Designing a minibinder against an alphaproteobacterial phosphohistidine phosphatase

A loop tryptophan, flanked by charged residues, was the most distinctive feature of the binding site on this target, a phosphohistidine phosphatase from Alphaproteobacteria. The binder was a 66-residue miniprotein with three helices.

Target sequence: MLTLYVMRHAKSSWDDLDLNDFDRPLSKRGRQNAKLMGKIMKNKRMFFDFAYISGSQRTIETFKYIKNLNLKKKKIKKDHYLASPKLLLESIQSTKDKYQSILILNHEPAVKILIKKFCYGSNKNNKILDSKFSTAAIATIIFKKLSWKHVQFGDGLLDGFIKPKDFY

Starting binder: QDISPEELRQVTEELRRIRDRITEDMPAEEVRKIRDEIMSYVKKLLPRFRSPRSRELLYEAADDFL

Modelled complex:
Amino acid sequence: MLTLYVMRHAKSSWDDLDLNDFDRPLSKRGRQNAKLMGKIMKNKRMFFDFAYISGSQRTIETFKYIKNLNLKKKKIKKDHYLASPKLLLESIQSTKDKYQSILILNHEPAVKILIKKFCYGSNKNNKILDSKFSTAAIATIIFKKLSWKHVQFGDGLLDGFIKPKDFY
Amino acid sequence: QDISPEELRQVTEELRRIRDRITEDMPAEEVRKIRDEIMSYVKKLLPRFRSPRSRELLYEAADDFL
Repeated sequence: MLTLYVMRHAKSSWDDLDLNDFDRPLSKRGRQNAKLMGKIMKNKRMFFDFAYISGSQRTIETFKYIKNLNLKKKKIKKDHYLASPKLLLESIQSTKDKYQSILILNHEPAVKILIKKFCYGSNKNNKILDSKFSTAAIATIIFKKLSWKHVQFGDGLLDGFIKPKDFY
Repeated sequence: QDISPEELRQVTEELRRIRDRITEDMPAEEVRKIRDEIMSYVKKLLPRFRSPRSRELLYEAADDFL
């Protein structure tokens, strides 16, 4: 059984309008929410062995609050910033099988499209797949596969979806 | 004066139309151009959002797609 966490970065700051989007940091509210989600994920034992991070400032900052002791390796991939669902799937399929639980920390619209494409075949009529993927939200997807290379769209079971608003 | 509720709704709908141009197979460079368009649109409209509260609504609407 393989586990994929799909997380959207926490809320970004608009305080410096001269920054490129890639360089925008978290807002104060975003840092508070990322910290909250880190505590919730730890309490729920949502651990991952490996992480793909898009390399933007906001995803790097979000990751600092949610990384865990089980993490064995992270990969900062700048081509994940604005990546297609297909490129993200190819990265997932290339994951070494010794990493049984992984995180993708990314952006809209990619995070929403990704969970819809993975879970539509297994979770028909699940309203979560049609709802907004809010900042700092995280989806948990389970695959009944032995190897990441065999994971395809449609193979995912949506096991959970949590967001900061759930815990205010 | 500050932006009206009707004007905010029109701005939000335009941001949605810009975002809806992103397709699943779109090359990363084209997605980047659309994100840059959203950023430019926010900066262009900012003078019409005169209160901190109205500016936060604009940023939230734009951030839904970033």

At the start, binder helices 2 and 3 gathered around that tryptophan, Trp14. Each step applied mutations to the reference, meaning the best binder so far. All structures and effects described here came from computational prediction, and none was measured.

Step 1 changed arginine 19 to glutamine, arginine 35 to tyrosine and aspartate 63 to glutamate, one in each helix. Binder Arg19 had rested on target Pro109. Binder Arg35 had paired with target Asp21 but lay near the target's positive Arg58, while binder Asp63 had formed salt bridges to target Lys11 and Arg24. The modelled interface improved, and this became the reference. The longer Glu63 kept the Arg24 bridge and reached target Ser12 and Thr135, and the new Tyr35 retained contacts with target Leu82 and Glu108. Extra reach or relief of charge repulsion may have helped, but the effects were not separated.

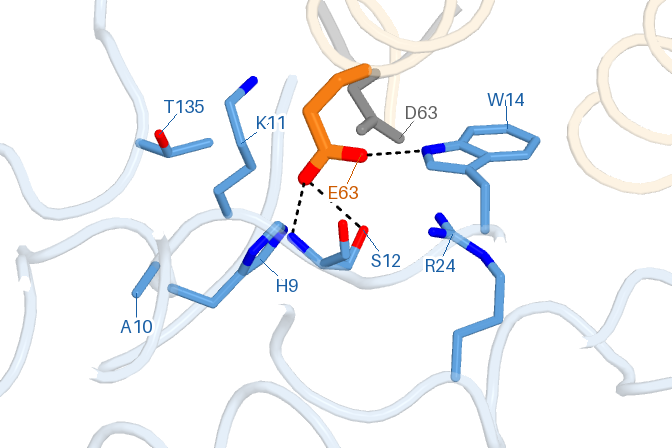
Aspartate 63 to glutamate near target Lys11, Ser12, Trp14 and Arg24, with the old side chain gray, the new one orange and target residues blue. In every panel, a dashed line is a polar contact in that particular model; the text follows the consensus of the predictions, so the two can differ.

Step 2 combined glutamate 63 to tryptophan with leucine 66 to tyrosine. The glutamate had bonded to target Ser12, Trp14 and Arg24, and the leucine, at the binder's C terminus, had leaned on Trp14. The pair was predicted to be very harmful. No reliable binding pose emerged, perhaps because the site could not accommodate the large rings or the loss of the acid.

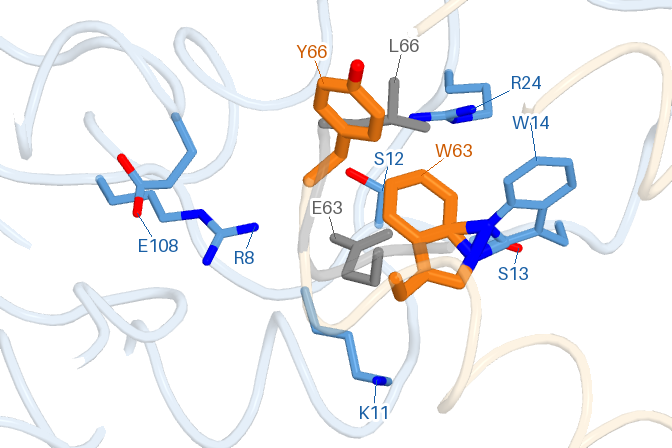
Glutamate 63 to tryptophan and leucine 66 to tyrosine, with target Arg8, Ser12, Trp14 and Arg24.

In step 3, the mutations were alanine 28 to glycine, tyrosine 59 to histidine and glutamate 63 to aspartate. The alanine had grazed target Leu82 from helix 2, the tyrosine had lain against target Trp14 from helix 3, and the glutamate had reached target Ser12. The modelled interface deteriorated. The histidine still met Trp14, but the shorter acid lost Ser12, which fitted a role for reach at position 63 without proving it.

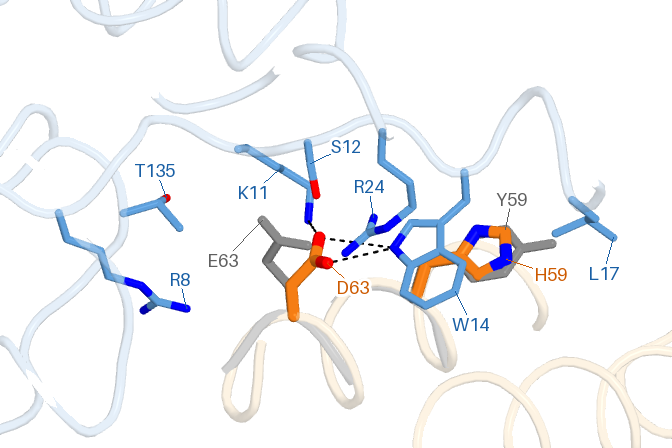
Glutamate 63 to aspartate and tyrosine 59 to histidine, near target Lys11, Ser12, Trp14 and Arg24.

Step 4 took valine 42 to methionine in helix 2 and leucine 66 to isoleucine. Both old side chains had touched target Trp14. The mutations were predicted to be helpful and were carried forward. Both replacements stayed on Trp14, binder Ile38 joined them, and binder Val31 moved from target Leu82 to Pro109. The reshaped nonpolar surface probably fitted the tryptophan ring more closely.

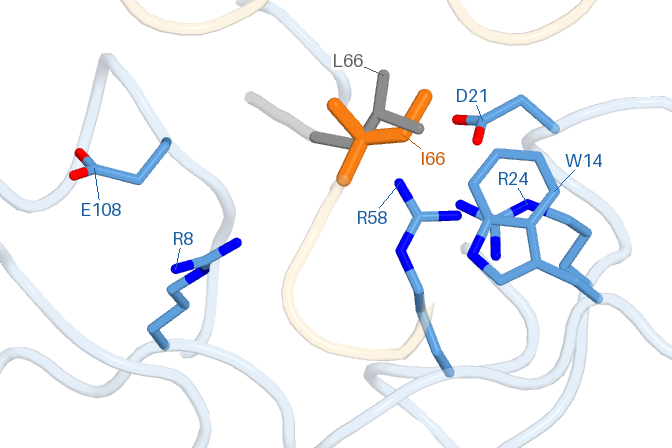
Leucine 66 to isoleucine among target Trp14, Arg24 and Arg58.

Step 5 paired tyrosine 59 to phenylalanine with isoleucine 66 to threonine. The tyrosine had contacted target Trp14 and Asp15. The isoleucine had also touched Trp14, with its backbone hydrogen-bonded to target His9, Arg24 and Arg58. The modelled interface deteriorated sharply. The phenylalanine lost Asp15, the threonine bonded to target Arg8, Arg24 and Glu108, and binder Ile38 left Trp14. A polar residue may have drawn the terminus into a poorer arrangement.

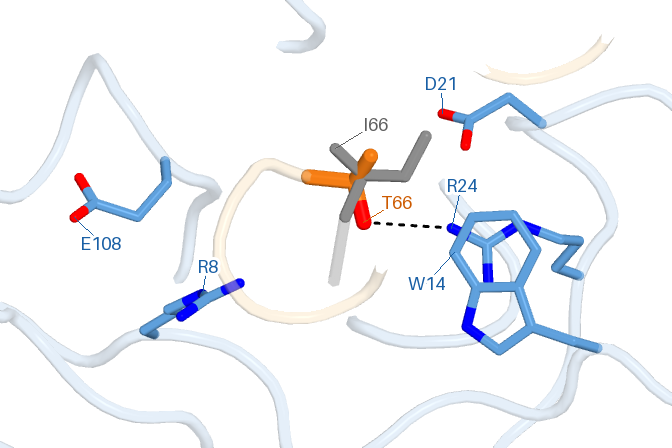
Isoleucine 66 to threonine beside target Arg8, Trp14, Arg24 and Glu108.

Step 6 changed glutamate 24 to proline, tyrosine 59 to phenylalanine and aspartate 64 to glutamine. The glutamate, in the loop before helix 2, had paired with target Lys116, and the aspartate, in the tail, with target Lys11. The tyrosine had touched target Trp14 and Asp15. Together the mutations were predicted to be harmful. Both salt bridges and the Asp15 contact disappeared, so a poorer polar match was plausible, though no single mutation could be blamed.

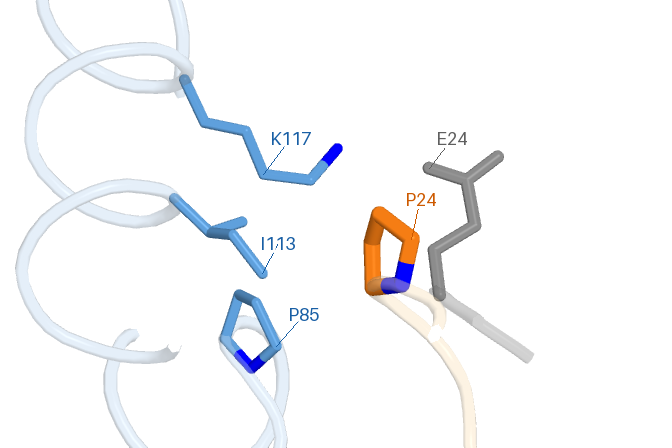
Glutamate 24 to proline near target Pro85, Ile113 and Lys117, with the old binder overlaid on the new pose.

Step 7 tried glutamate 24 to glutamine and lysine 43 to leucine. The glutamate had lain against target Ile113 and Lys116, and the lysine, in helix 2, against target Leu17. There was a large deterioration in the modelled interface. The leucine kept Leu17, but the binder shifted, bringing the glutamine to target Pro85 and Lys117. Binder Val31 came off target Pro109 and binder Ile38 off target Trp14, suggesting a cost spread across the interface.

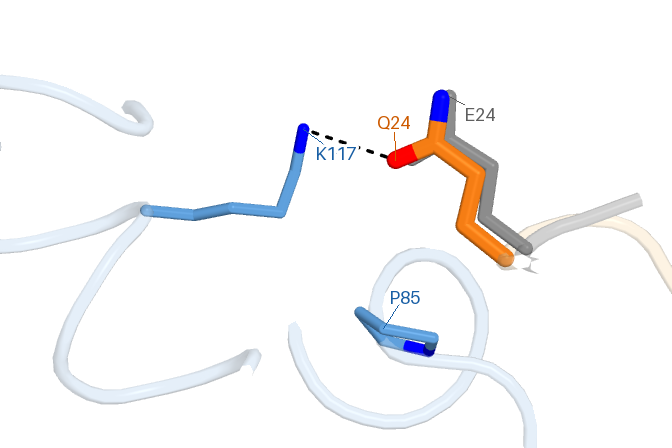
Glutamate 24 to glutamine near target Pro85 and Lys117, with the old binder overlaid on the new pose.

In step 8, lysine 44 to glutamine accompanied tyrosine 59 to tryptophan. The lysine had made no lasting contact with the target, whereas the tyrosine had met target Trp14 and Asp15. This combination was predicted to be strongly harmful. The new tryptophan kept both neighbors, but binder Val31 and Ile38 lost the same contacts as in step 7. The bulkier ring may have disturbed the seating of helix 2.

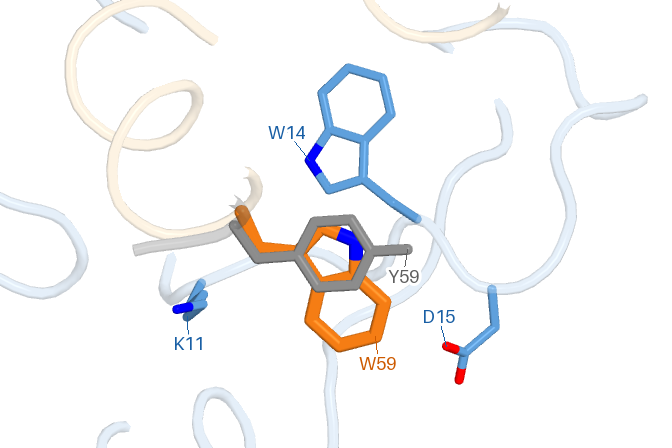
Tyrosine 59 to tryptophan near target Lys11, Trp14 and Asp15, with the old binder overlaid on the new pose.

Step 9 altered the tail, taking aspartate 64 to histidine and isoleucine 66 to glutamate. The aspartate had bridged to target Lys11, and the isoleucine had rested on target Trp14. The modelled interface deteriorated greatly. The histidine made only glancing contact, while the glutamate left Trp14 and bonded to target Ser12 and Arg24. These new polar bonds apparently did not make up for what was lost.

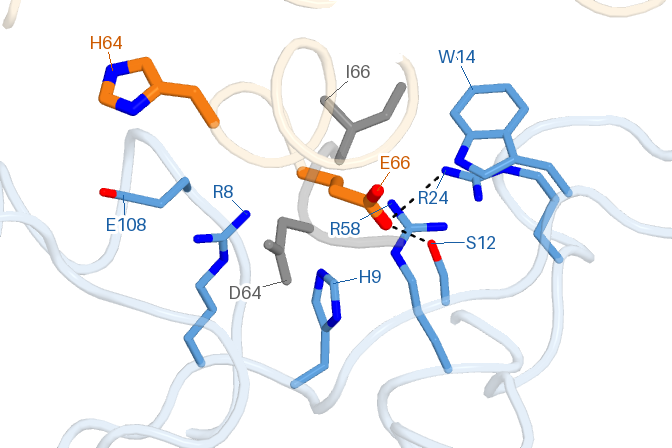
Isoleucine 66 to glutamate and aspartate 64 to histidine, with target Arg8, His9, Ser12, Trp14 and Arg24.

Step 10 changed lysine 43 to glycine and tyrosine 59 to arginine. The lysine had touched target Leu17, and the tyrosine target Trp14 and Asp15. The modelled interface improved, and both mutations entered the reference. The glycine hardly reached Leu17, while the arginine kept both of the tyrosine's neighbors and added a salt bridge to Asp15. Arginine can lie along a ring while offering its charge to a nearby acid, a likely advantage here, although the glycine may also have contributed.

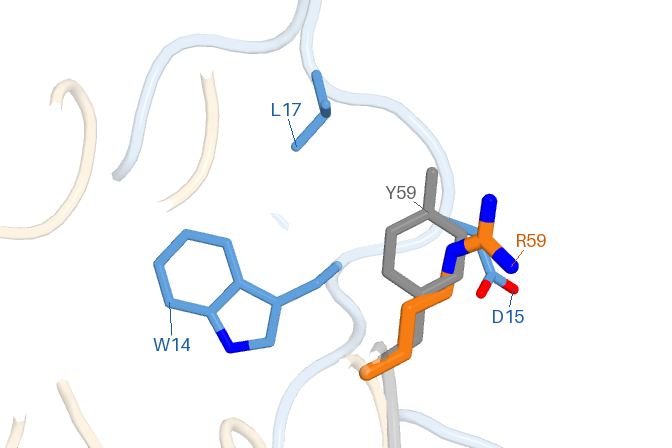
Tyrosine 59 to arginine beside target Trp14, Asp15 and Leu17.

Step 11 combined methionine 39 to glutamate with arginine 59 to tryptophan. The methionine, in helix 2, had nestled among target Trp14, Asp21 and Arg24, and the arginine had paired with target Asp15. The mutations were predicted to be severely harmful, and the binder could not be placed with confidence. Burying an acid near Asp21 was one plausible cause, and losing the Asp15 bridge another.

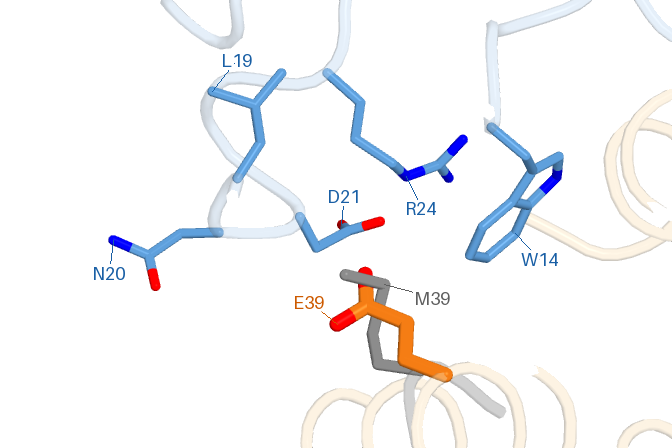
Methionine 39 to glutamate near target Trp14, Asp21 and Arg24, with the variant overlaid on the earlier design's pose.

Step 12 took glutamate 24 to proline, glycine 43 to lysine and glutamate 60 to aspartate. Binder Glu24 had paired with target Lys116, the glycine had skimmed target Leu17, and binder Glu60, in helix 3, had bridged to target Arg29. The modelled interface deteriorated markedly. The lysine bonded to the Leu17 backbone, but the proline made little contact and the aspartate turned to target Lys11. The shorter acid may have been unable to reach Arg29.

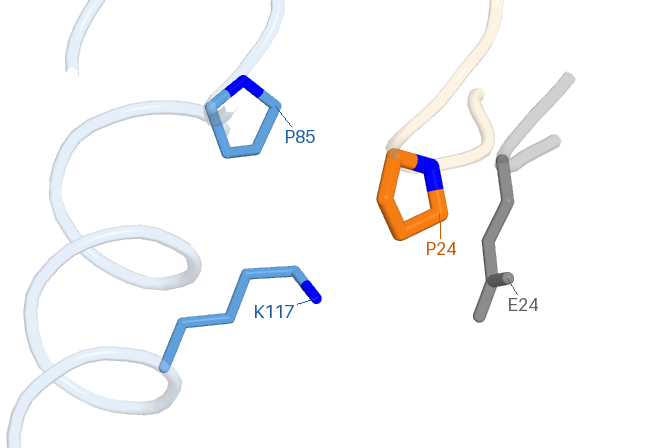
Glutamate 24 to proline near target Pro85 and Lys117, with the old binder overlaid on the new pose.

In step 13, valine 11 to alanine came with isoleucine 66 to threonine. The valine, in helix 1, had lacked any steady target partner, and the isoleucine had touched target Trp14. The pair was predicted to be harmful. The threonine left Trp14 and hydrogen-bonded to target Asp21 and Arg24. This suggested a preference for a nonpolar terminal residue, although an effect of the alanine on the binder's fold was not excluded.

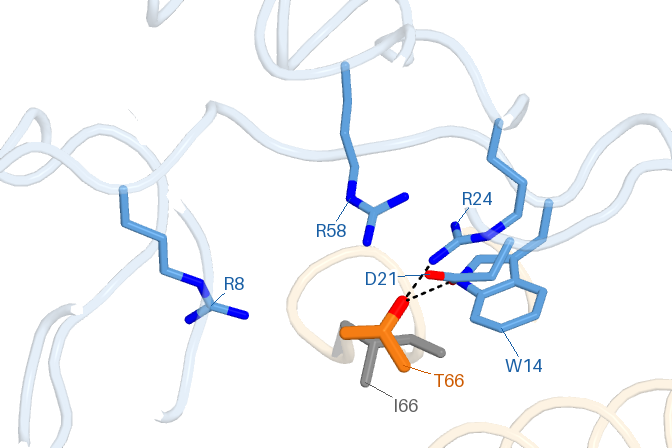
Isoleucine 66 to threonine among target Trp14, Asp21 and Arg24.

Step 14 changed glutamate 13 to alanine and glutamate 24 to proline. The former had made no consistent target contact from helix 1, while the latter had touched target Ile113 and paired with target Lys116. These mutations were predicted to be harmless, leaving the interface about as good as before, and the reference was retained. The proline stayed on Ile113, so the Lys116 bridge appeared dispensable, and proline alone seemed an unlikely explanation for steps 6 and 12.

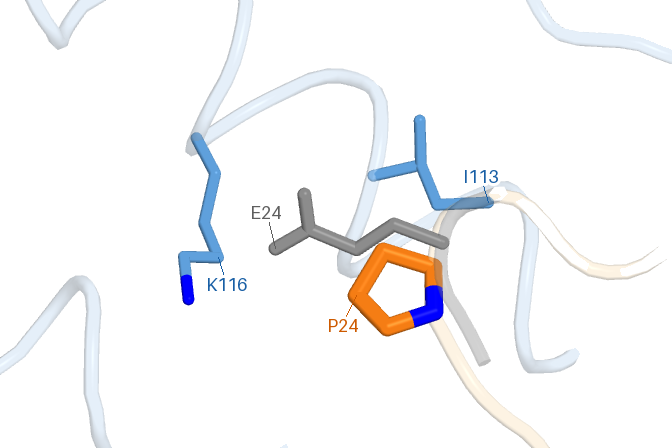
Glutamate 24 to proline beside target Ile113 and Lys116.

Step 15 brought together arginine 59 to tyrosine, glutamate 60 to aspartate and isoleucine 66 to threonine. The old residues had engaged target Asp15, Arg29 and Trp14, respectively. The modelled interface deteriorated steeply. The tyrosine and threonine both touched Trp14, but the Asp15 and Arg29 bridges were gone, and the aspartate again paired with target Lys11. Those losses probably compounded the cost of a polar terminal residue.

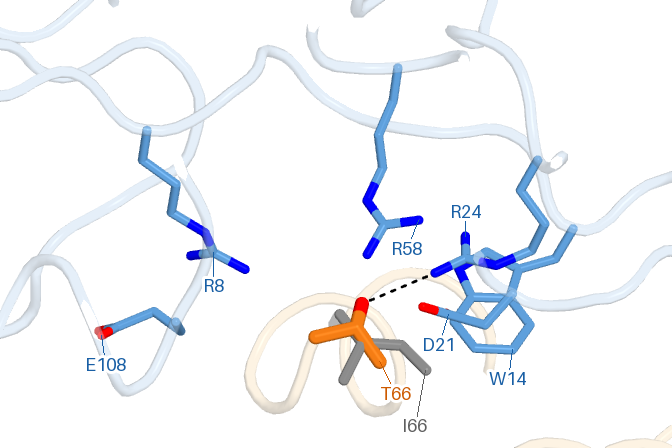
Isoleucine 66 to threonine near target Trp14, Arg24 and Glu108.

Step 16 tried isoleucine 22 to phenylalanine and alanine 62 to isoleucine. Binder Ile22, in a loop, had rested on target Pro109, and the alanine, in helix 3, had sat against target Trp14 and hydrogen-bonded to it through the backbone. The mutations were predicted to be very harmful. Both larger residues kept their partners, but that hydrogen bond vanished and binder Ile38 left Trp14, possibly because of crowding.

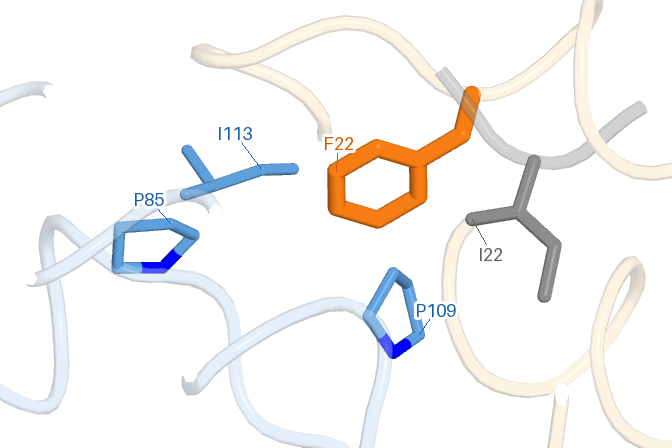
Isoleucine 22 to phenylalanine near target Pro85, Pro109 and Ile113.

The best design overall was the reference from step 10, whose modelled interface was greatly improved over the start. It carried Gln19, Tyr35, Met42, Gly43, Arg59, Glu63 and Ile66.

Final binder: QDISPEELRQVTEELRRIQDRITEDMPAEEVRKIYDEIMSYMGKLLPRFRSPRSRELLREAAEDFI

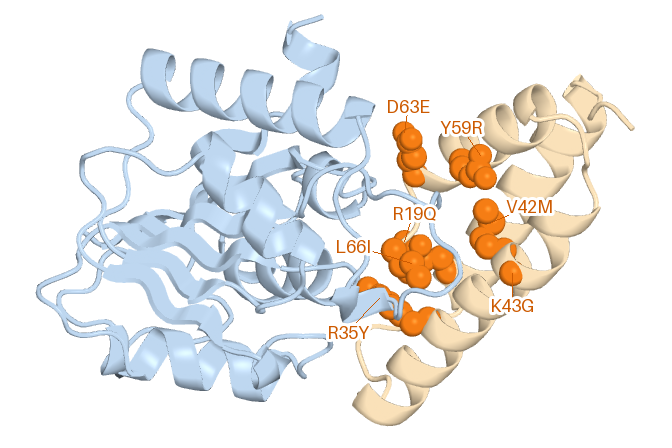
The whole final complex, with the target pale blue, the binder pale orange and side chains that differ from the start as orange spheres.

The predictions favored a binder that surrounded target Trp14 with nonpolar side chains: Ile38, Met39, Met42, a small Ala62 and Ile66. Around that core, they favored an arginine at 59 for target Asp15, a glutamate at 60 for target Arg29, and a glutamate at 63 near target Lys11 and Ser12. Binder Asp64 also paired with Lys11, Tyr35 offered a neutral ring to target Leu82, and binder Val31 met target Pro109.

Because mutations came in groups, the choices to avoid were inferred: a polar side chain at 66, an acid at 39, shorter acids at 60 or 63, tryptophan at 59 or 63, and added bulk at 22 or 62. Many poorer variants gained hydrogen bonds or salt bridges while loosening the hold of helix 2 on target Trp14 and Pro109, and the predictions favored keeping that packing intact.